The target was the F-93 winged-helix domain-containing protein from Halobacteria.

Target sequence: MALVDERKVQVLDYIHDNEPITGYDIASDKDNDIDYTQSYIYDVLGELEDEGMIEVADREPEGRKRVHYQLTENGRLLLEALDRIDP

Starting nanobody, numbered sequentially along the chain: QVQLVESGGALVQPGGSLRLSCAASGFAVRSVNPRWYRQAPGKEREWVAGMLKKSGYRSYEDSVKGRFTISRDDARNTVYLQMNSLKPEDTAVYYCNVYDGSWYWGQGTQVTVSS

Predicted structure:
Amino acid sequence: MALVDERKVQVLDYIHDNEPITGYDIASDKDNDIDYTQSYIYDVLGELEDEGMIEVADREPEGRKRVHYQLTENGRLLLEALDRIDP
Amino acid sequence: QVQLVESGGALVQPGGSLRLSCAASGFAVRSVNPRWYRQAPGKEREWVAGMLKKSGYRSYEDSVKGRFTISRDDARNTVYLQMNSLKPEDTAVYYCNVYDGSWYWGQGTQVTVSS
């Protein structure tokens, strides 16, 4: 667990619950515990993707073609190690 | 075997209301994030509304905010779009859409708003 970061954990939790999901959904849902700007959320998503914790599930086929993210196996294992989800 | 079937489209006058239904089979609607899209003649299909499966958060395209409501009935395995204060520019074929390992579309239902 080299980079335990509350922002990253919050984003991973939210993706786990609602995957596949867009950065727009994460930034816009007022009921989540994530209290960051939209641009900051996209930065966190980029870091999580670079670290192999999330991946693109697909892009929307029509319209804005927004990217939808899901957890990788590593992302799930991180949440399990942090006792955020059950194995 | 995933299937989505839209219904409820009709001809209505401006200011009228309609409720569209999207009956799902092959999966539980509570396990996906349902979406509504629409396509007017000669235009690209555009996103209209969406709902997140766990949080229930609902999002809308700006031109329909306050007039349209997406909802879900898990017992009937159906997604709805309540459309109020309809305008001629809402005229389109409406599609429901989900991602469940792949993108799935219904065949659409026609809404026409005309005096």

All structures and binding outcomes here were predicted computationally, not measured.

Round 1 changed the binder's Tyr57 to Asn in CDR2, where the ring had rested against target Ser28 and Asp29. Predicted binding was weaker than for the parent, meaning the best design so far, here the starting nanobody. The variant could not be placed reliably on the target. A small amide probably could not cover the surface that the ring had.

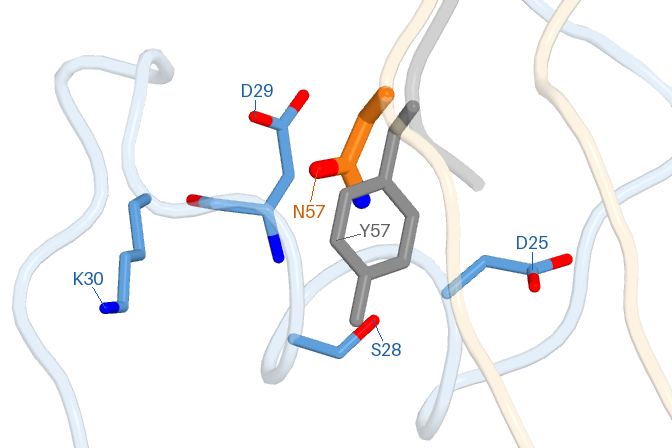
Tyr57 to Asn near target Ser28 and Asp29, with the old side chain gray, the new one orange and target residues blue. Throughout, dashed lines are the polar contacts of just the one model drawn; the description keeps to bonds found in a majority of the models.

Round 2 combined Ser55 to Phe in CDR2 with Trp103 to Arg in CDR3. The serine had hydrogen-bonded to target Asn18 and Asp29. The tryptophan had lain along target Asp58 through Pro61 and His68, hydrogen-bonding to Asp58 and the Arg59 backbone. The pair appeared highly unfavorable to predicted binding, and no dependable complex emerged. Losing either the serine's hydroxyl or the broad indole could have been responsible.

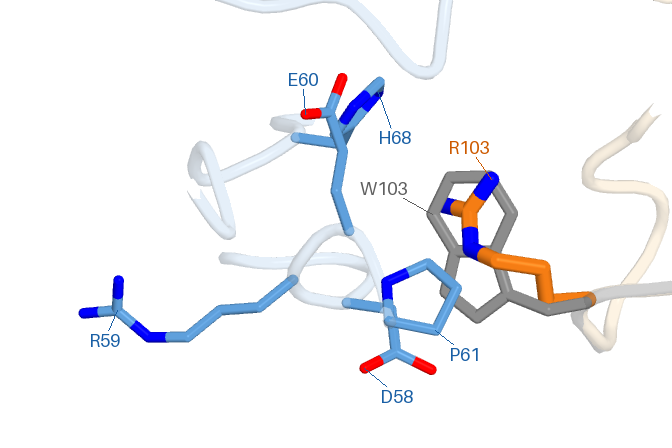
Trp103 to Arg, overlaid on the parent's pose, beside target Asp58 through Pro61 and His68.

Round 3 made three CDR2 mutations: Leu52 to Val, Ser55 to Arg and Tyr57 to Trp. On the target, the leucine had touched Tyr14, Asn18 and Asp25, the serine Asn18 and Asp29, and the tyrosine Ser28 and Asp29. Carrying all three, the binder formed a stronger modelled interaction and became the parent.

Val52 traded target Tyr14 for Ile21, while Trp57 added a hydrogen bond to target Ser28 and contact with Lys30. Arg55 lay against target Tyr14 and Asn32, formed a salt bridge with Asp29 and hydrogen-bonded to the Asp31 backbone. A long cation plausibly suited this acidic patch, though no mutation's share was isolated.

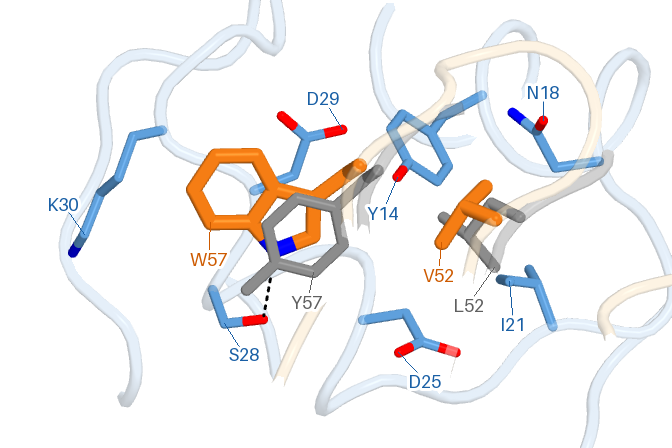
Leu52 to Val and Tyr57 to Trp among target Tyr14, Asn18, Ile21, Asp25 and Ser28 through Lys30.

Round 4 tried Asn33 to Tyr and Arg35 to Tyr in CDR1. The asparagine had hydrogen-bonded to the backbone of target Asn18 and Pro20, and the arginine had paired with target Glu60 while sitting near the like-charged Arg66. The prediction was a far worse binder, with no settled pose. The rings may have crowded a close polar fit, and neither could supply a salt bridge.

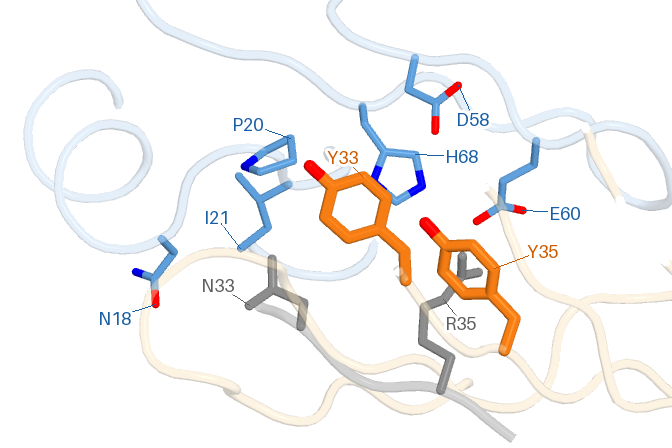
Asn33 to Tyr and Arg35 to Tyr near target Asn18, Pro20, Glu60 and His68.

Round 5 changed the binder's Trp57 to Tyr and Trp103 to Tyr. The first indole had covered target Ser28 through Lys30, and the second Asp58 through Pro61 and His68. The variant was predicted to bind much more loosely than the parent, and its position was uncertain. Since tyrosine had already served at binder position 57, suspicion fell on 103, where a phenol might not reproduce the indole's shape and hydrogen bonding.

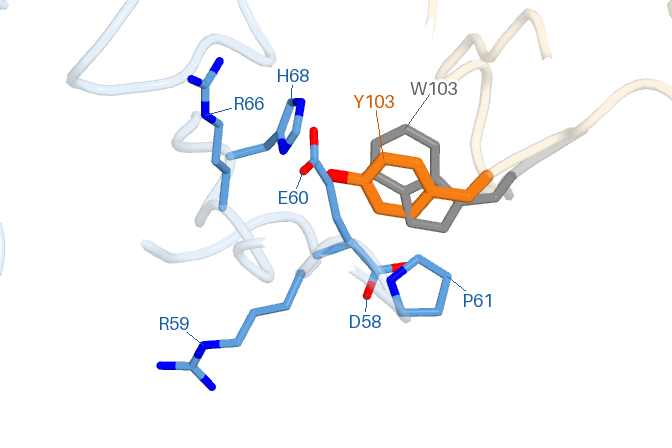
Trp103 to Tyr beside target Asp58 through Pro61, Arg66 and His68.

Round 6 introduced Trp57 to Asn, Tyr99 to Ile and Trp103 to Met. The tryptophans held the same two patches, and Tyr99 in CDR3 had leaned on target Pro20 and Asp58. Computed binding strength fell below the parent's.

Asn57 hydrogen-bonded to target Tyr14 and touched Asp29, and Ile99 added target His68, but Met103 retained only target Asp58 and Glu60. The binder's Arg35 switched its salt bridge from target Glu60 to Asp25, and framework Tyr37 and Trp105 left target Glu62. Removing three aromatic rings seemed to shift the interface, with new contacts insufficient to compensate.

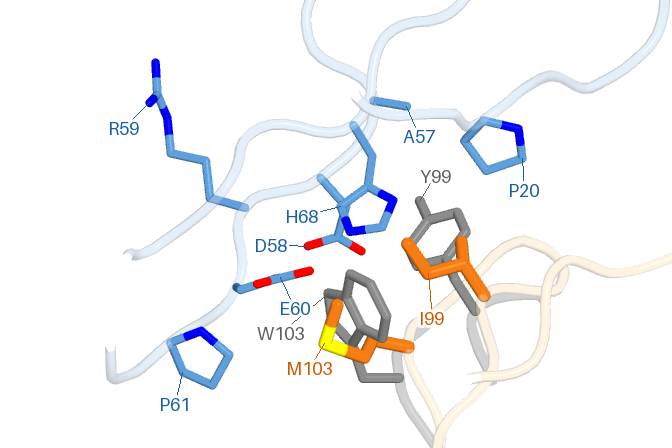
Tyr99 to Ile and Trp103 to Met near target Pro20, Asp58, Glu60 and His68.

Round 7 paired Lys54 to Leu in CDR2 with Trp103 to Leu. The lysine had touched target Asp17 and made a backbone hydrogen bond with Asn18, while the tryptophan spanned target Asp58 through Pro61 and His68. Together they seemed very unfavorable to predicted binding, leaving no trustworthy pose. Leucine offered neither a charge beside the aspartate nor the indole's flat face, and either loss might have mattered.

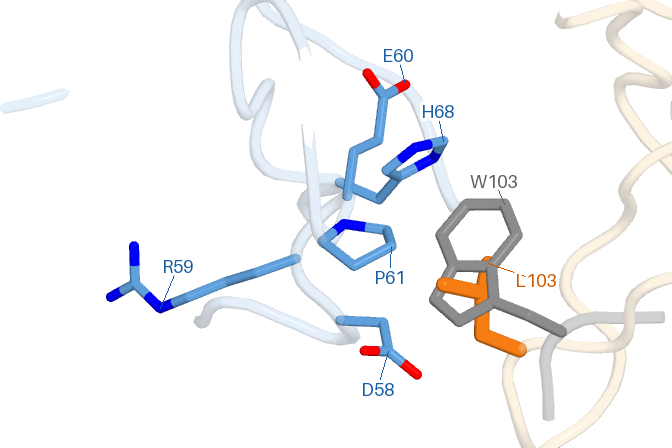
Trp103 to Leu beside target Asp58 through Pro61 and His68.

Round 8 changed only the binder's Asn33 to Asp, at the side chain that had hydrogen-bonded to the backbone of target Asn18 and Pro20. With it, the modelled interaction was far weaker than the parent's, and no clear binding arrangement remained. The two side chains are nearly the same size, so chemistry was the likely cause: aspartate lacks the amide's hydrogen-bond donor and brings negative charge to an acidic target.

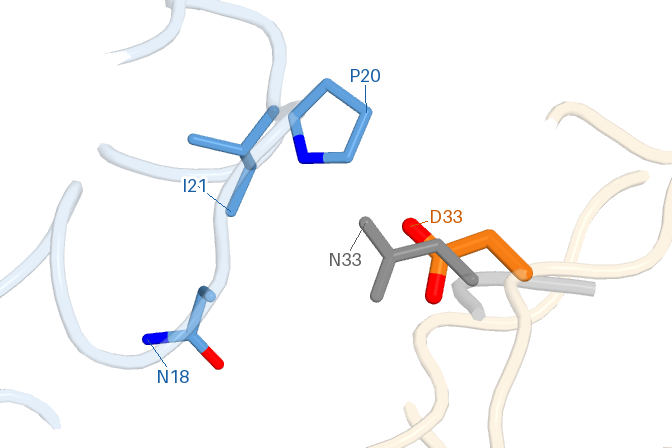
Asn33 to Asp near target Asn18, Pro20 and Ile21.

Round 9 tested Arg55 to His and Ser59 to Pro in CDR2. The arginine had engaged target Tyr14, Asp29, Asp31 and Asn32, whereas the serine only grazed target Tyr24 and Asp25. The result was a worse predicted binder. His55 kept target Tyr14 and hydrogen-bonded to Asn18 but lost the Asp29 salt bridge, and Pro59 remained peripheral. The missing charge pair was a plausible cause, although proline could also have strained the backbone.

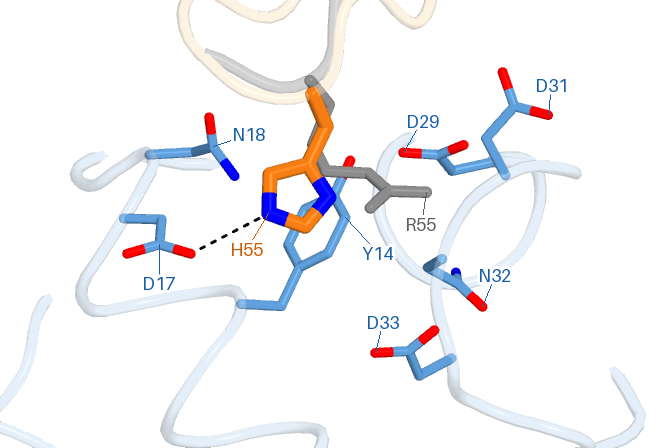
Arg55 to His near target Tyr14, Asn18, Asp29 and Asn32.

Round 10 changed the binder's Ser59 to Leu, again at the edge of target Tyr24 and Asp25. The variant was expected to bind more loosely than the parent. Leu59 packed against target Tyr24 and Ser28, while the binder's Trp57 moved its hydrogen bond to the Ser28 backbone and reached Asp31. The added bulk may have displaced this neighbor, but the contacts did not clearly explain the decline.

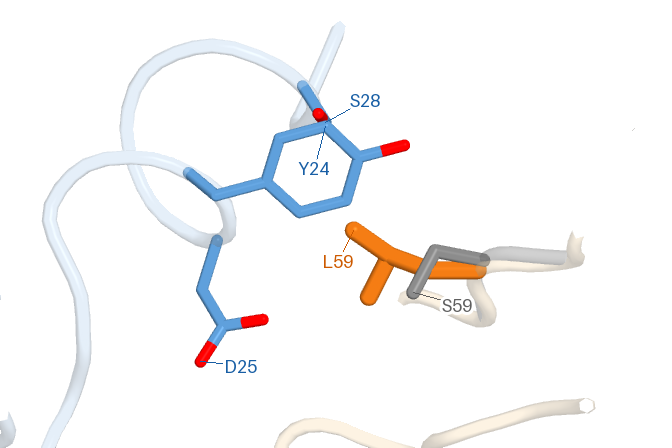
Ser59 to Leu near target Tyr24, Asp25 and Ser28.

Round 11 combined Lys53 to Asn, Arg55 to Val and Trp103 to Phe. Lys53 in CDR2 had touched target Asn18 and hydrogen-bonded to the Glu19 backbone, Arg55 had paired with target Asp29, and Trp103 had bonded to target Asp58 and Arg59. Predicted binding strength dropped far below the parent's, without a reliable pose. Two positive charges and the indole's hydrogen-bond donor disappeared together, so the cause could not be narrowed down.

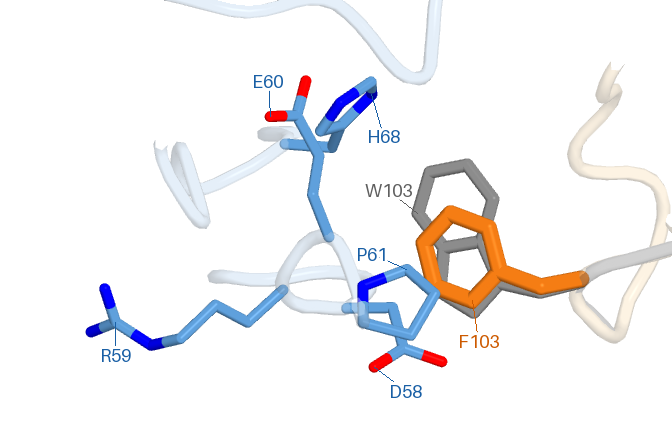
Trp103 to Phe, overlaid on the parent's pose, beside target Asp58 through Pro61 and His68.

Round 12 exchanged three binder aromatics: Trp57 to Tyr, Tyr99 to Phe and Trp103 to Tyr. On the target, these had covered Ser28 through Lys30, Pro20 and Asp58, and Asp58 through Pro61 with His68, respectively. The set appeared strongly unfavorable to modelled binding and yielded no convincing complex. Round 5 had fared similarly with just the two tryptophan mutations, so little was learned about Phe99.

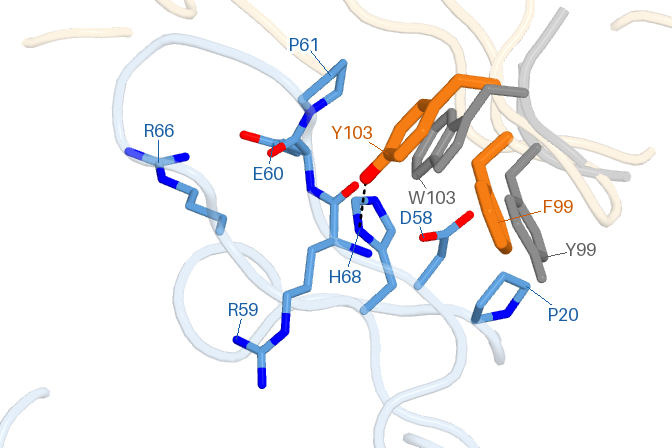
Tyr99 to Phe and Trp103 to Tyr near target Pro20, Asp58 through Pro61 and His68.

Round 13 changed the binder's Arg55 to Lys and Ser59 to Ile. The arginine had lain on target Tyr14 and Asn32 and bonded to Asp29 and Asp31, while the serine had skimmed target Tyr24 and Asp25. Carrying both, the binder made a much weaker predicted interaction and could not be positioned with confidence. Lysine kept the charge but not the flat guanidinium group, and isoleucine added bulk where leucine had fared poorly, so both were suspects.

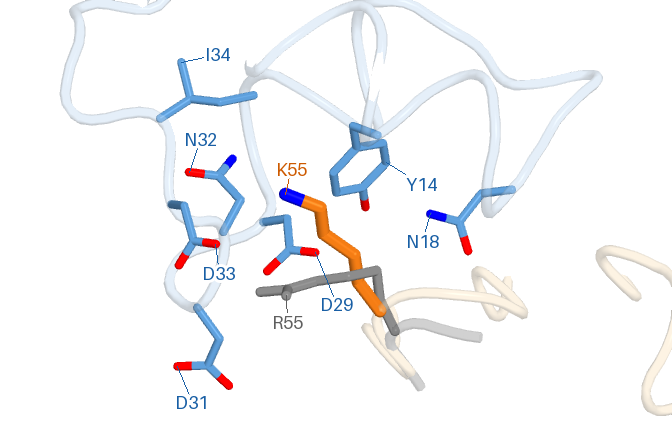
Arg55 to Lys, overlaid on the parent's pose, near target Tyr14, Asp29, Asp31 and Asn32.

Round 14 brought together Arg35 to Lys and Trp57 to Tyr. The arginine had paired with target Glu60 close to Arg66, and the tryptophan had covered target Ser28 through Lys30. This gave a better predicted binder, which became the parent.

Lys35 only brushed target Glu60 and His68, while Tyr57 lay on target Ser28 and Asp29 and hydrogen-bonded to the Ser28 backbone. Relief of repulsion from target Arg66 may have helped, but the two effects were not separated. Tyr57's presence here further implicated Tyr103 in rounds 5 and 12.

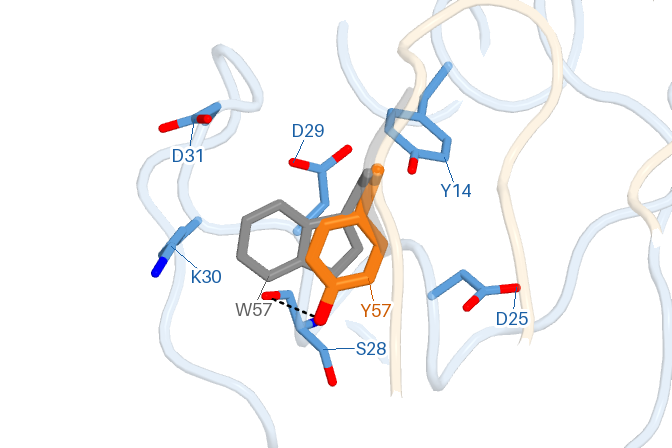
Trp57 to Tyr near target Asp25 and Ser28 through Asp31.

Round 15 changed Gly56 to Arg, at a CDR2 position with no consistent target contact. The variant was predicted to bind more tightly and was carried forward as the parent.

Arg56 made no lasting contact either. The binder's Val52 gained target Tyr14, and its Tyr57 gained target Asp25 while losing the Ser28 backbone bond. A salt bridge between binder Glu61 and target Arg64 also disappeared. These shifts did not readily explain the gain, which might have reflected a less flexible loop or longer-range attraction to the acidic surface.

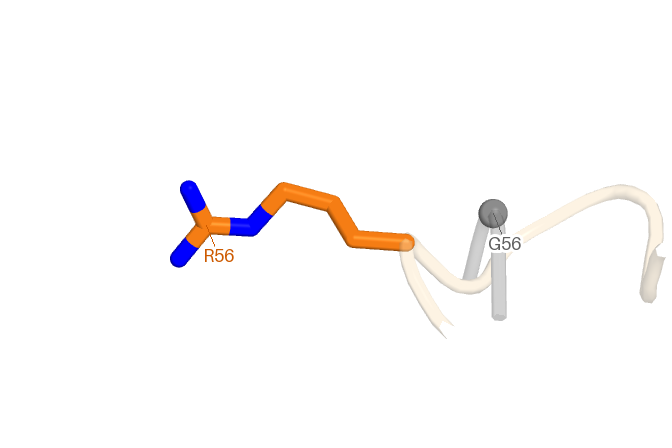
Gly56 to Arg, with no target residue close enough to be drawn.

Round 16 tested the binder's Arg55 to Lys alone. In this parent, the arginine lay against target Tyr14 and Asn32 and formed a salt bridge with Asp29. Computed binding strength was far lower than the parent's. Lys55 retained only target Tyr14. Positive charge alone seemed insufficient, probably because arginine's reach and planar head let it pack and pair at once.

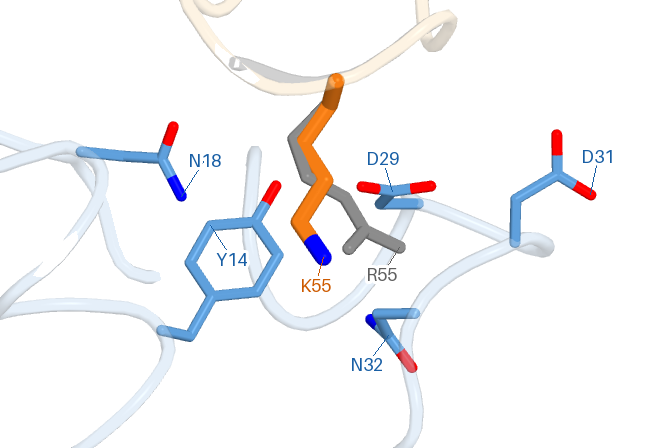
Arg55 to Lys near target Tyr14, Asp29 and Asn32.

Round 17 paired the binder's Tyr57 to His with Tyr99 to Ser. The first ring had covered target Asp25, Ser28 and Asp29, and the second target Pro20 and Asp58. The combination appeared very unfavorable to predicted binding.

His57 kept its partners and added a hydrogen bond to target Ser28, but Ser99 touched only target His68. Framework Tyr37 and Trp105 lost target Glu62, and gains elsewhere, including a bond from binder Lys35 to target His68, did not compensate. The lost packing at position 99 was the likelier cause, though it was not isolated.

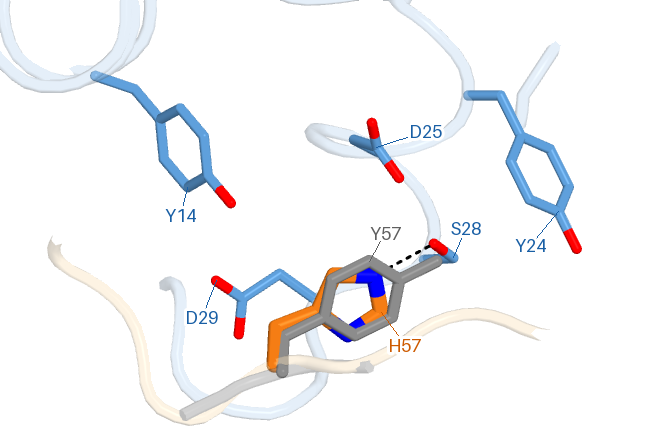
Tyr57 to His near target Asp25, Ser28 and Asp29.

Round 18 changed the binder's Arg55 to Ile, replacing the side chain that had touched target Tyr14 and Asn32 and paired with Asp29. With it, the modelled interaction was much weaker than the parent's. Ile55 packed against target Tyr14 and Asp29 but could form no salt bridge. Binder Val52 lost target Tyr14 and binder Tyr57 lost target Asp25, despite new hydrogen bonds elsewhere. Nonpolar packing apparently could not replace arginine's polar grip.

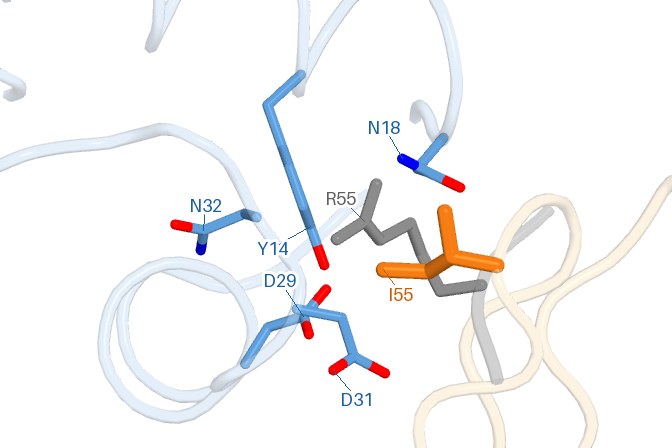
Arg55 to Ile near target Tyr14, Asp29 and Asn32.

The best design overall came from round 15 and was predicted to bind far better than the start, with a confidently modelled interface. It carried Arg35 to Lys, Leu52 to Val, Ser55 to Arg and Gly56 to Arg, with tyrosine restored at position 57. In this complex, its Lys35 did form a salt bridge with target Glu60.

Final sequence: QVQLVESGGALVQPGGSLRLSCAASGFAVRSVNPKWYRQAPGKEREWVAGMVKKRRYRSYEDSVKGRFTISRDDARNTVYLQMNSLKPEDTAVYYCNVYDGSWYWGQGTQVTVSS

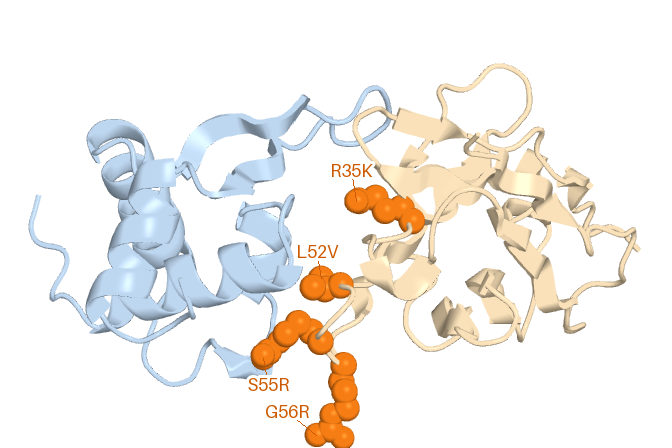
The whole final complex, with the target pale blue, the binder pale orange and side chains that differ from the start as orange spheres.

Against the target's acidic helical face, the predictions favored arginine specifically at binder position 55, pairing with target Asp29, and a large aromatic at 57, over target Ser28 and Asp29. They also favored a neutral amide at binder position 33 for the backbone of target Asn18 and Pro20, a small serine at 59, and arginine over glycine at 56 despite its lack of contact. The best design additionally used Val52 for nonpolar packing and Lys53 and Lys54 along target Asp17 through Glu19.

At the target's strand and loop, the preferred arrangement put the binder's Trp103 across target Asp58 through Pro61 and His68, its Tyr99 on target Pro20 and Asp58, and its Lys35 by target Glu60. Framework Tyr37, Arg45 and Trp105 packed against target Glu62. Every variant replacing Trp103 or Tyr99 was predicted to bind worse, although neither was mutated alone. The clearest things to avoid, by these predictions, were aspartate at binder position 33, lysine or isoleucine at 55, asparagine at 57 and leucine at 59.